# Mutating a minibinder against a Veillonellaceae NlpC/P60 family protein

The target is an NlpC/P60 family protein from Veillonellaceae, or possibly one domain of it: MVNIDDLIGVPYVNGGRDCETGLDCWGLVREYYRRAGIKLPKHLIDIKRVDAIMAEIDSNKHKWLELETPEVGCVVLLRLIGNPLPSHCGIYVGYGEFMHAVQTAVQIDRVSRWGPRVIGYFKPKEGAYPHV

The starting design is a 76-residue minibinder: MISPEEEQLIRRISYYLLFVKNQSEHAAKLLKKLAEENDGVSEEEVEKLEARLGDMKKALEHAEELIKELREEVKQ

The site joins the target's N-terminal region, from Ile4 to Pro11, with strands and loops between Val93 and Arg110. It offers nonpolar side chains such as Ile8 and Ile108, the ring of Tyr95, acidic Glu97 and exposed backbone. The binder's first helix lies across this surface, while its second reaches target Thr104.

All structures and binding outcomes here are computational estimates, and none has been measured. Each mutant is made from, and compared with, the best design so far, called the current lead. Mutations are always in the binder.

1. The first mutant changes arginine 11 to valine in helix 1, where the arginine only grazes target Val93 and Tyr95. Predicted binding is improved, and this becomes the current lead. Val11 rests against target Tyr95, and binder Asp55 gains a hydrogen bond to target Gln107. A compact nonpolar side chain probably suits the ring better than a long, charged one.

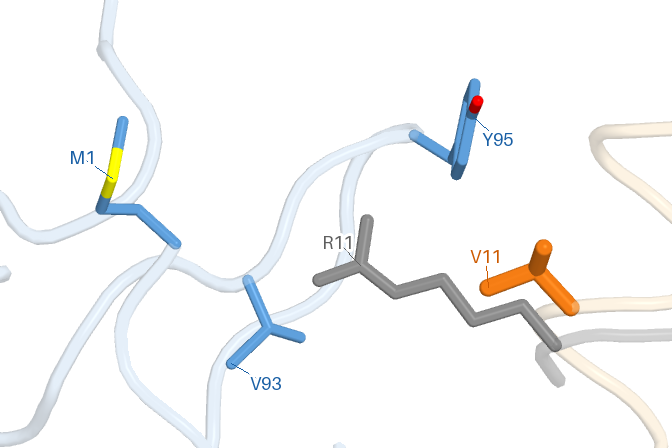
Arginine 11 (gray) to valine (orange), with target Met1, Val93 and Tyr95 (blue). Only one of the repeated predictions is pictured each time, with dashes for its possible hydrogen bonds; the text follows the consensus of the predictions, so the two can differ.

2. Next comes tyrosine 15 to alanine, replacing a helix 1 ring that contacts target Ile4, Ile8, Val93 and Ile108. Predicted binding is sharply reduced, so the tyrosine stays. The mutant cannot be placed reliably on the target. A lone methyl group may cover too little of this hydrophobic patch.

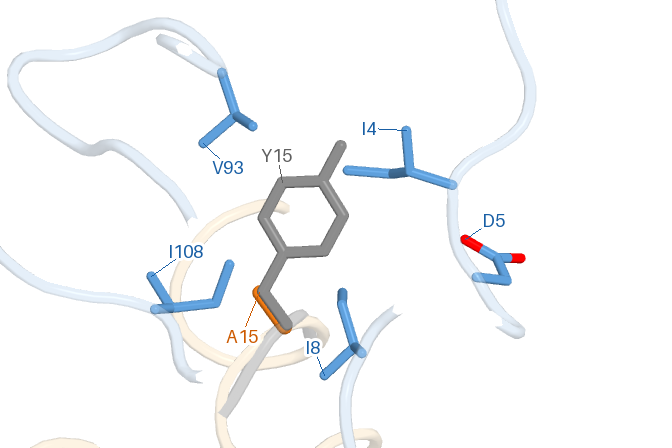
Tyrosine 15 to alanine, overlaid on the lead's pose, with target Ile4, Ile8, Val93 and Ile108.

3. Three helix 1 mutations come together: glutamine 8 to glutamate, tyrosine 16 to phenylalanine and leucine 18 to phenylalanine. Gln8 touches target Tyr95, Tyr16 hydrogen-bonds to target Glu97 and touches Ile108, and Leu18 meets target Asp5. The set is dropped, with predicted binding greatly reduced. No dependable bound arrangement emerges. Losing the hydroxyl that bonds to Glu97 could contribute, but the three effects cannot be separated.

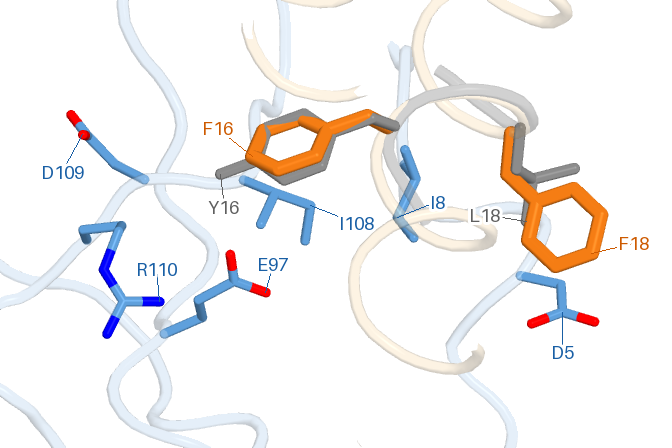
Tyrosine 16 and leucine 18 each to phenylalanine, overlaid on the lead's pose, with target Asp5, Glu97 and Ile108.

4. This mutant pairs arginine 12 to glutamate with tyrosine 15 to methionine. On helix 1, Arg12 touches target Tyr95 and forms a salt bridge with Glu97, close to the target's own Arg110; Tyr15 covers the hydrophobic patch. Predicted binding is strongly reduced, and neither mutation is kept. The binder's placement becomes uncertain. Repulsion between the new glutamate and Glu97 is plausible, though the methionine may also matter.

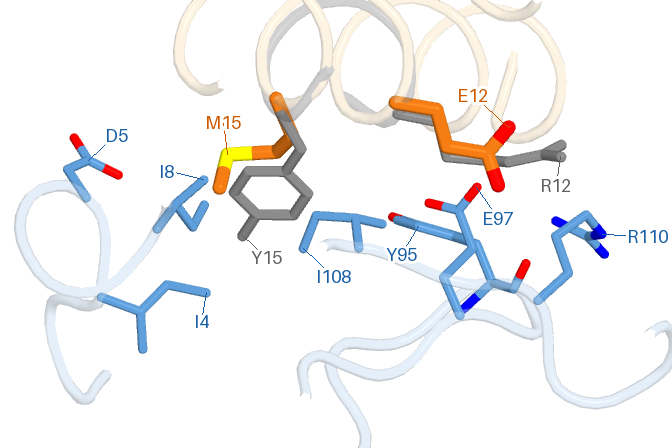
Arginine 12 to glutamate and tyrosine 15 to methionine, overlaid on the lead's pose, with target Ile8, Glu97 and Ile108.

5. Arginine 12 to histidine and tyrosine 16 to leucine replace both partners of target Glu97, while arginine 52 to glutamine alters a helix 2 contact with target Thr104. With predicted binding reduced, the current lead stands. His12 hydrogen-bonds to the target's Glu97 and Val93 backbone, but Leu16 and Gln52 scarcely reach target Ile108 and Thr104, respectively. The new bonds, including one from binder His62 to Glu97, may not repay the lost salt bridge and tyrosine contacts.

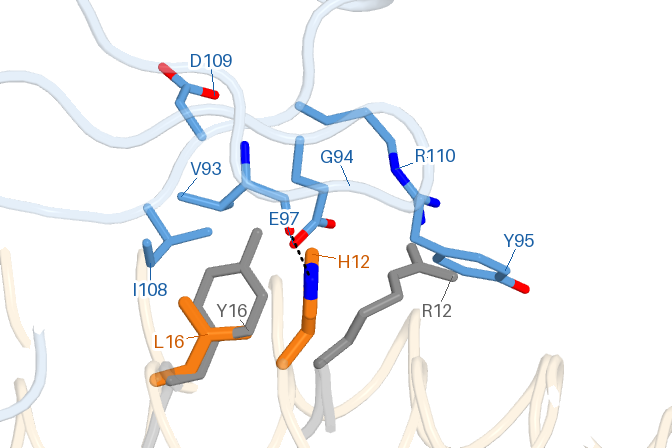
Arginine 12 to histidine and tyrosine 16 to leucine, with target Val93, Glu97 and Ile108.

6. Glutamine 8 to isoleucine changes a residue lying against target Tyr95. Predicted binding is reduced, and the glutamine remains. Ile8 of the binder touches the same ring, so the contacts do not explain the loss.

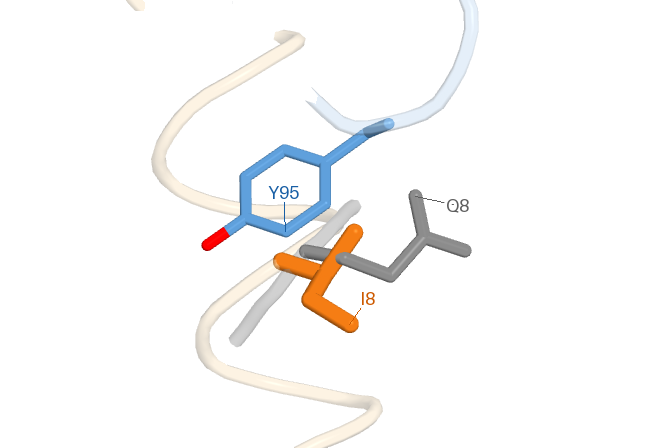
Glutamine 8 to isoleucine, with target Tyr95.

7. In helix 2, arginine 52 to methionine accompanies lysine 75 to alanine. Arg52 leans on target Thr104, while Lys75 has no lasting target contact. The pair gives improved predicted binding, and both enter the current lead. Met52 only brushes Thr104, so added packing is an unlikely cause. Removing a poorly placed charge might help, but this mutant cannot assign the credit.

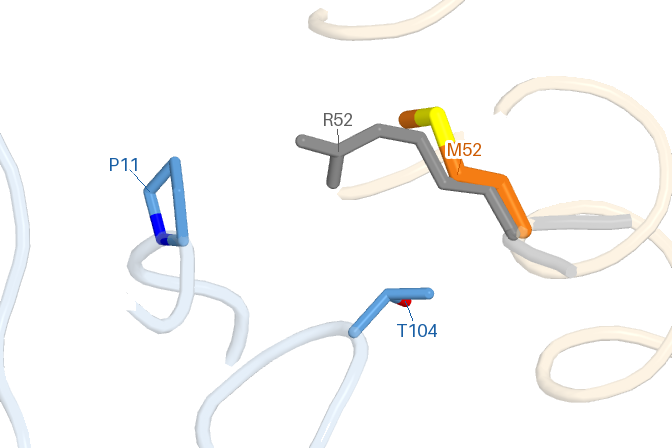
Arginine 52 to methionine, with target Pro11 and Thr104.

8. Histidine 26 to phenylalanine replaces a helix 1 residue that hydrogen-bonds to the backbone of target Gly9. Predicted binding is essentially unchanged, and the lead keeps its histidine. Phe26 lies along target Gly9, Val10 and Pro11, and binder Gln23 takes over the backbone bond. Binder Asp55 loses its bond to the target Thr104 backbone, so gains and losses may cancel.

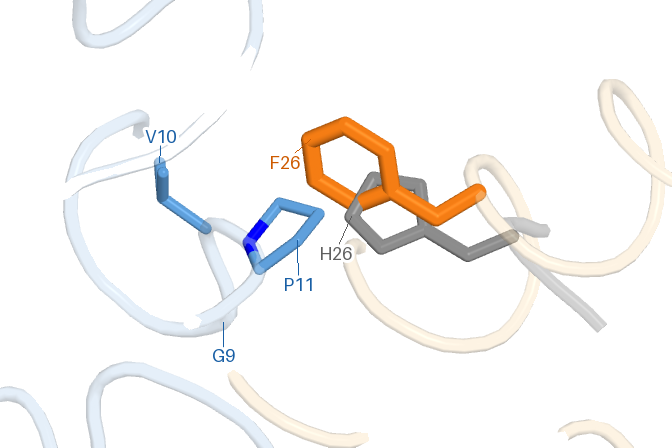
Histidine 26 to phenylalanine, with target Gly9, Val10 and Pro11.

9. Valine 11 to arginine restores the starting residue where valine contacts target Tyr95. Predicted binding is greatly reduced, so valine is retained. Arg11 touches the ring and bonds to the target Val93 backbone, while binder Asp55 loses its bond to target Gln107. The cost of shielding a charge from water may contribute, but the contacts hardly explain so large a drop.

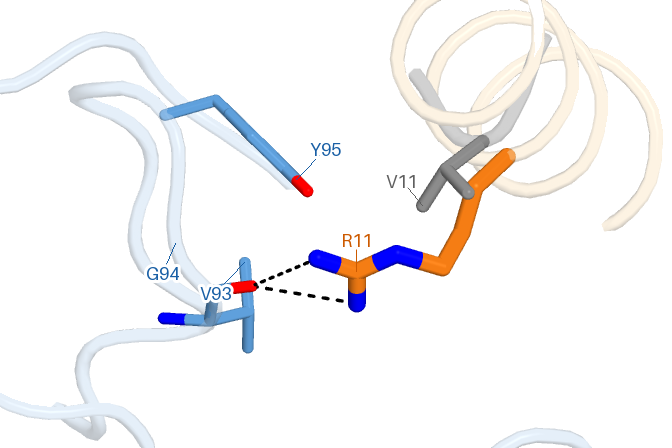
Valine 11 to arginine, with target Val93, Gly94 and Tyr95.

10. Glutamate 7 to isoleucine and leucine 30 to histidine in helix 1 join leucine 66 to tyrosine in helix 2. None of the old residues consistently touches the target. Predicted binding stays about the same, and the set is left behind. Tyr66 hydrogen-bonds to target Glu97, and Ile7 skims target Tyr95. Perhaps Glu97 gains little from another partner.

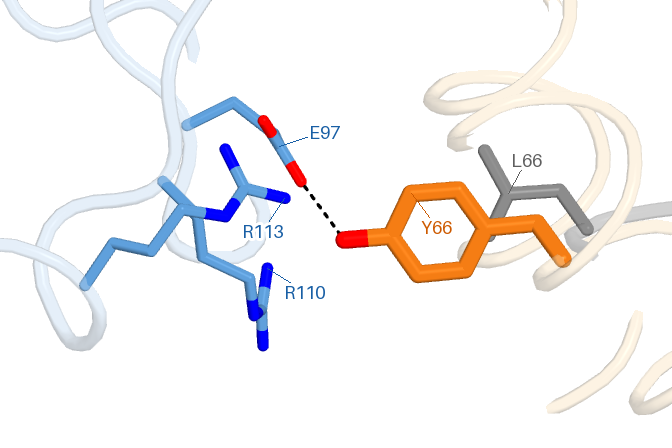
Leucine 66 to tyrosine, with target Glu97, Arg110 and Arg113.

11. This mutant combines tyrosine 16 to isoleucine, phenylalanine 19 to tryptophan and aspartate 55 to glutamate. Tyr16 engages target Glu97 and Ile108; Phe19, on helix 1, sits against target Ile8, Gly9, Val106 and Gln107; Asp55, on helix 2, bonds to target Thr104 and Gln107. Predicted binding is severely reduced, and none is adopted. No trustworthy complex is obtained. A lost hydroxyl, an oversized ring or an overlong acid could each be responsible.

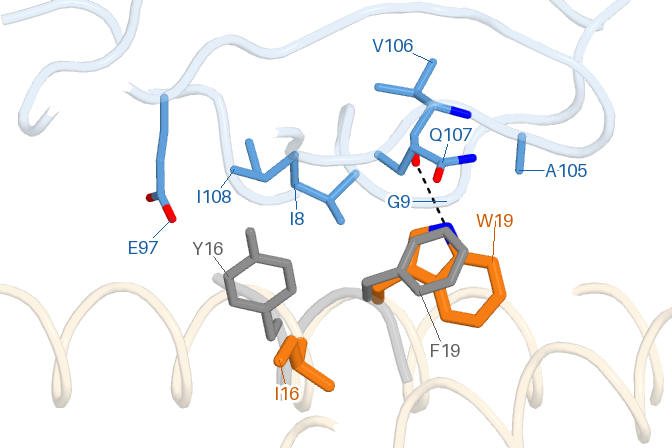
Tyrosine 16 to isoleucine and phenylalanine 19 to tryptophan, overlaid on the lead's pose, with target Ile8, Glu97, Gln107 and Ile108.

12. Tyrosine 15 to asparagine, serine 24 to alanine and histidine 26 to phenylalanine all fall in helix 1. Tyr15 covers the hydrophobic patch, Ser24 has no stable target contact, and His26 bonds to target Gly9. Predicted binding is improved, and all three are carried forward. Asn15 still touches target Ile8 and Ile108, Phe26 meets target Val10 and Pro11, Leu18 reaches target Ile8, and Gln23 bonds to the target Gly9 backbone. Since Phe26 alone was neutral, the gain presumably needs at least one of the other mutations, perhaps through a slight resettling of the helix.

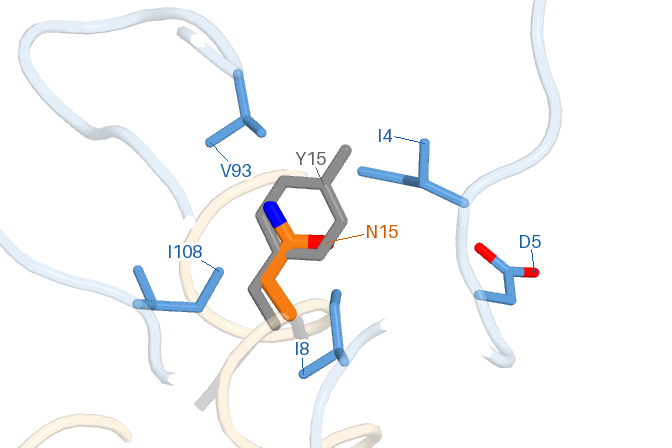
Tyrosine 15 to asparagine, with target Ile4, Ile8, Val93 and Ile108.

13. Asparagine 15 to tyrosine is paired with phenylalanine 19 to valine. Asn15 touches target Ile8 and Ile108, and Phe19 touches target Ile8, Gly9 and Gln107. The result is reduced predicted binding, leaving the lead intact. Tyr15 recovers its broad contacts, but Val19 reaches only target Ile8. Wider coverage at position 15 apparently cannot make up for the missing ring.

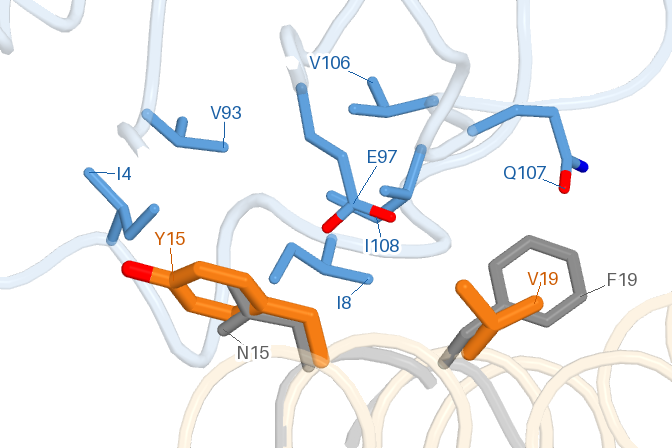
Asparagine 15 to tyrosine and phenylalanine 19 to valine, with target Ile4, Ile8, Gln107 and Ile108.

14. Phenylalanine 19 to valine now comes alone, removing the ring that spans target Ile8, Gly9 and Gln107. Again predicted binding is reduced, and Phe19 stays. Valine keeps only the Ile8 contact, and binder Gln23 trades its bond to target Gly9 for one to Thr104. Valine is probably too short to bridge the two parts of the site.

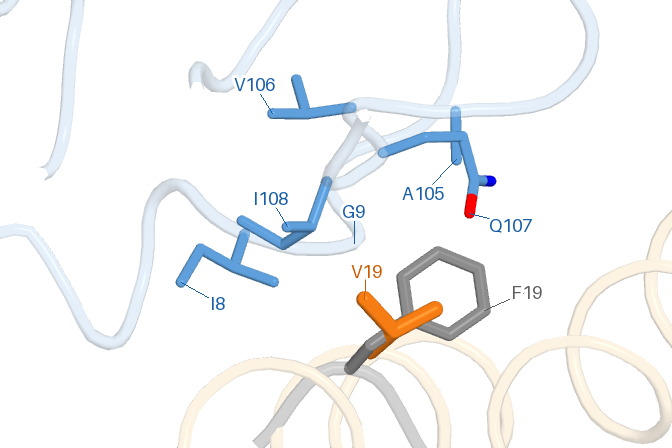
Phenylalanine 19 to valine, with target Ile8, Gly9 and Gln107.

15. Methionine 52 to arginine reverts a residue that now has no persistent target contact. Predicted binding is sharply reduced, so methionine remains. The mutant has no reliable bound position, leaving no contacts to explain why. The result does suggest that removing Arg52 contributed to the gain in mutant 7.

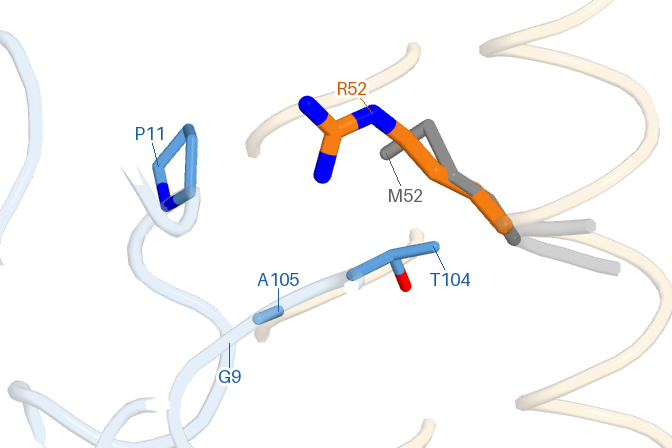
Methionine 52 to arginine, overlaid on the lead's pose, with target Pro11, Thr104 and Ala105.

16. Valine 11 to arginine is tried in the current lead, where valine still rests on target Tyr95. Predicted binding is reduced, and the mutation is discarded. Arg11 touches Tyr95 and forms a salt bridge with target Glu97, but binder Gln8 loses its packing against Tyr95, and Arg12 against both. Here the arginine seems to compete with its neighbors.

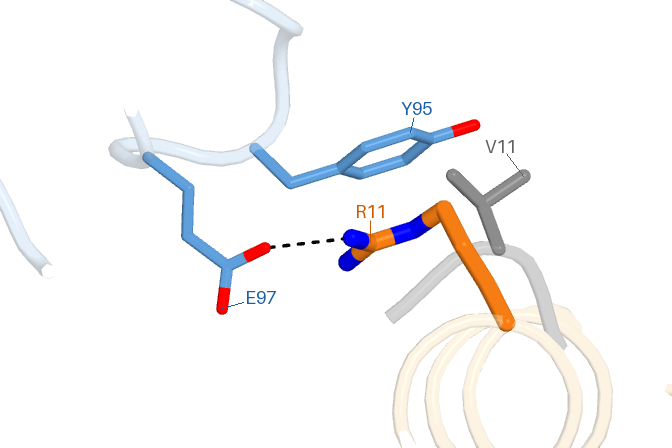
Valine 11 to arginine, with target Tyr95 and Glu97.

The best design overall is mutant 12, with a confidently modelled interface and predicted binding greatly improved over the start. It carries Val11, Asn15, Ala24, Phe26, Met52 and Ala75: MISPEEEQLIVRISNYLLFVKNQAEFAAKLLKKLAEENDGVSEEEVEKLEAMLGDMKKALEHAEELIKELREEVAQ

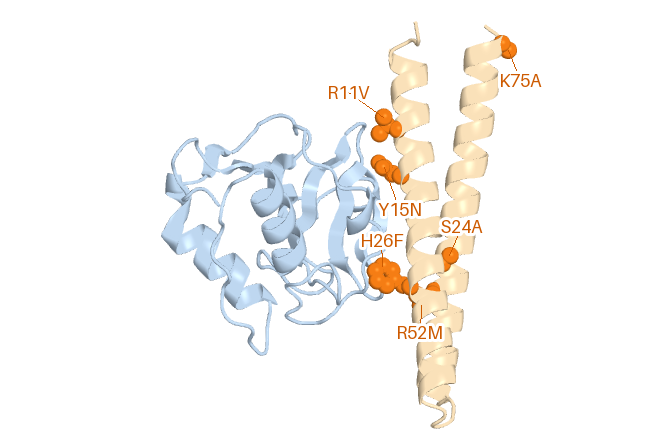
The final complex, with the target pale blue, the binder pale orange and side chains that differ from the start as orange spheres.

Against this target, the predictions favor an interface carried mainly by helix 1. Single mutations support compact, nonpolar Val11 beside target Tyr95, glutamine over isoleucine at binder position 8, and a phenylalanine ring at 19 spanning target Ile8, Gly9 and Gln107. Position 15 appears to need enough reach to touch target Ile8 and Ile108, which asparagine provides without a ring.

The favored polar contacts run from binder Arg12 and Tyr16 to target Glu97, from Asn22 and Gln23 to the target's N-terminal backbone, and from Asp55 to target Thr104 and Gln107, although none of these binder residues was changed alone. Position 26 accepts histidine or phenylalanine. The predictions disfavor arginine at 11 or 52, alanine at 15, valine at 19 and, less certainly, mutations that strip Glu97 of its partners or set another acid beside it.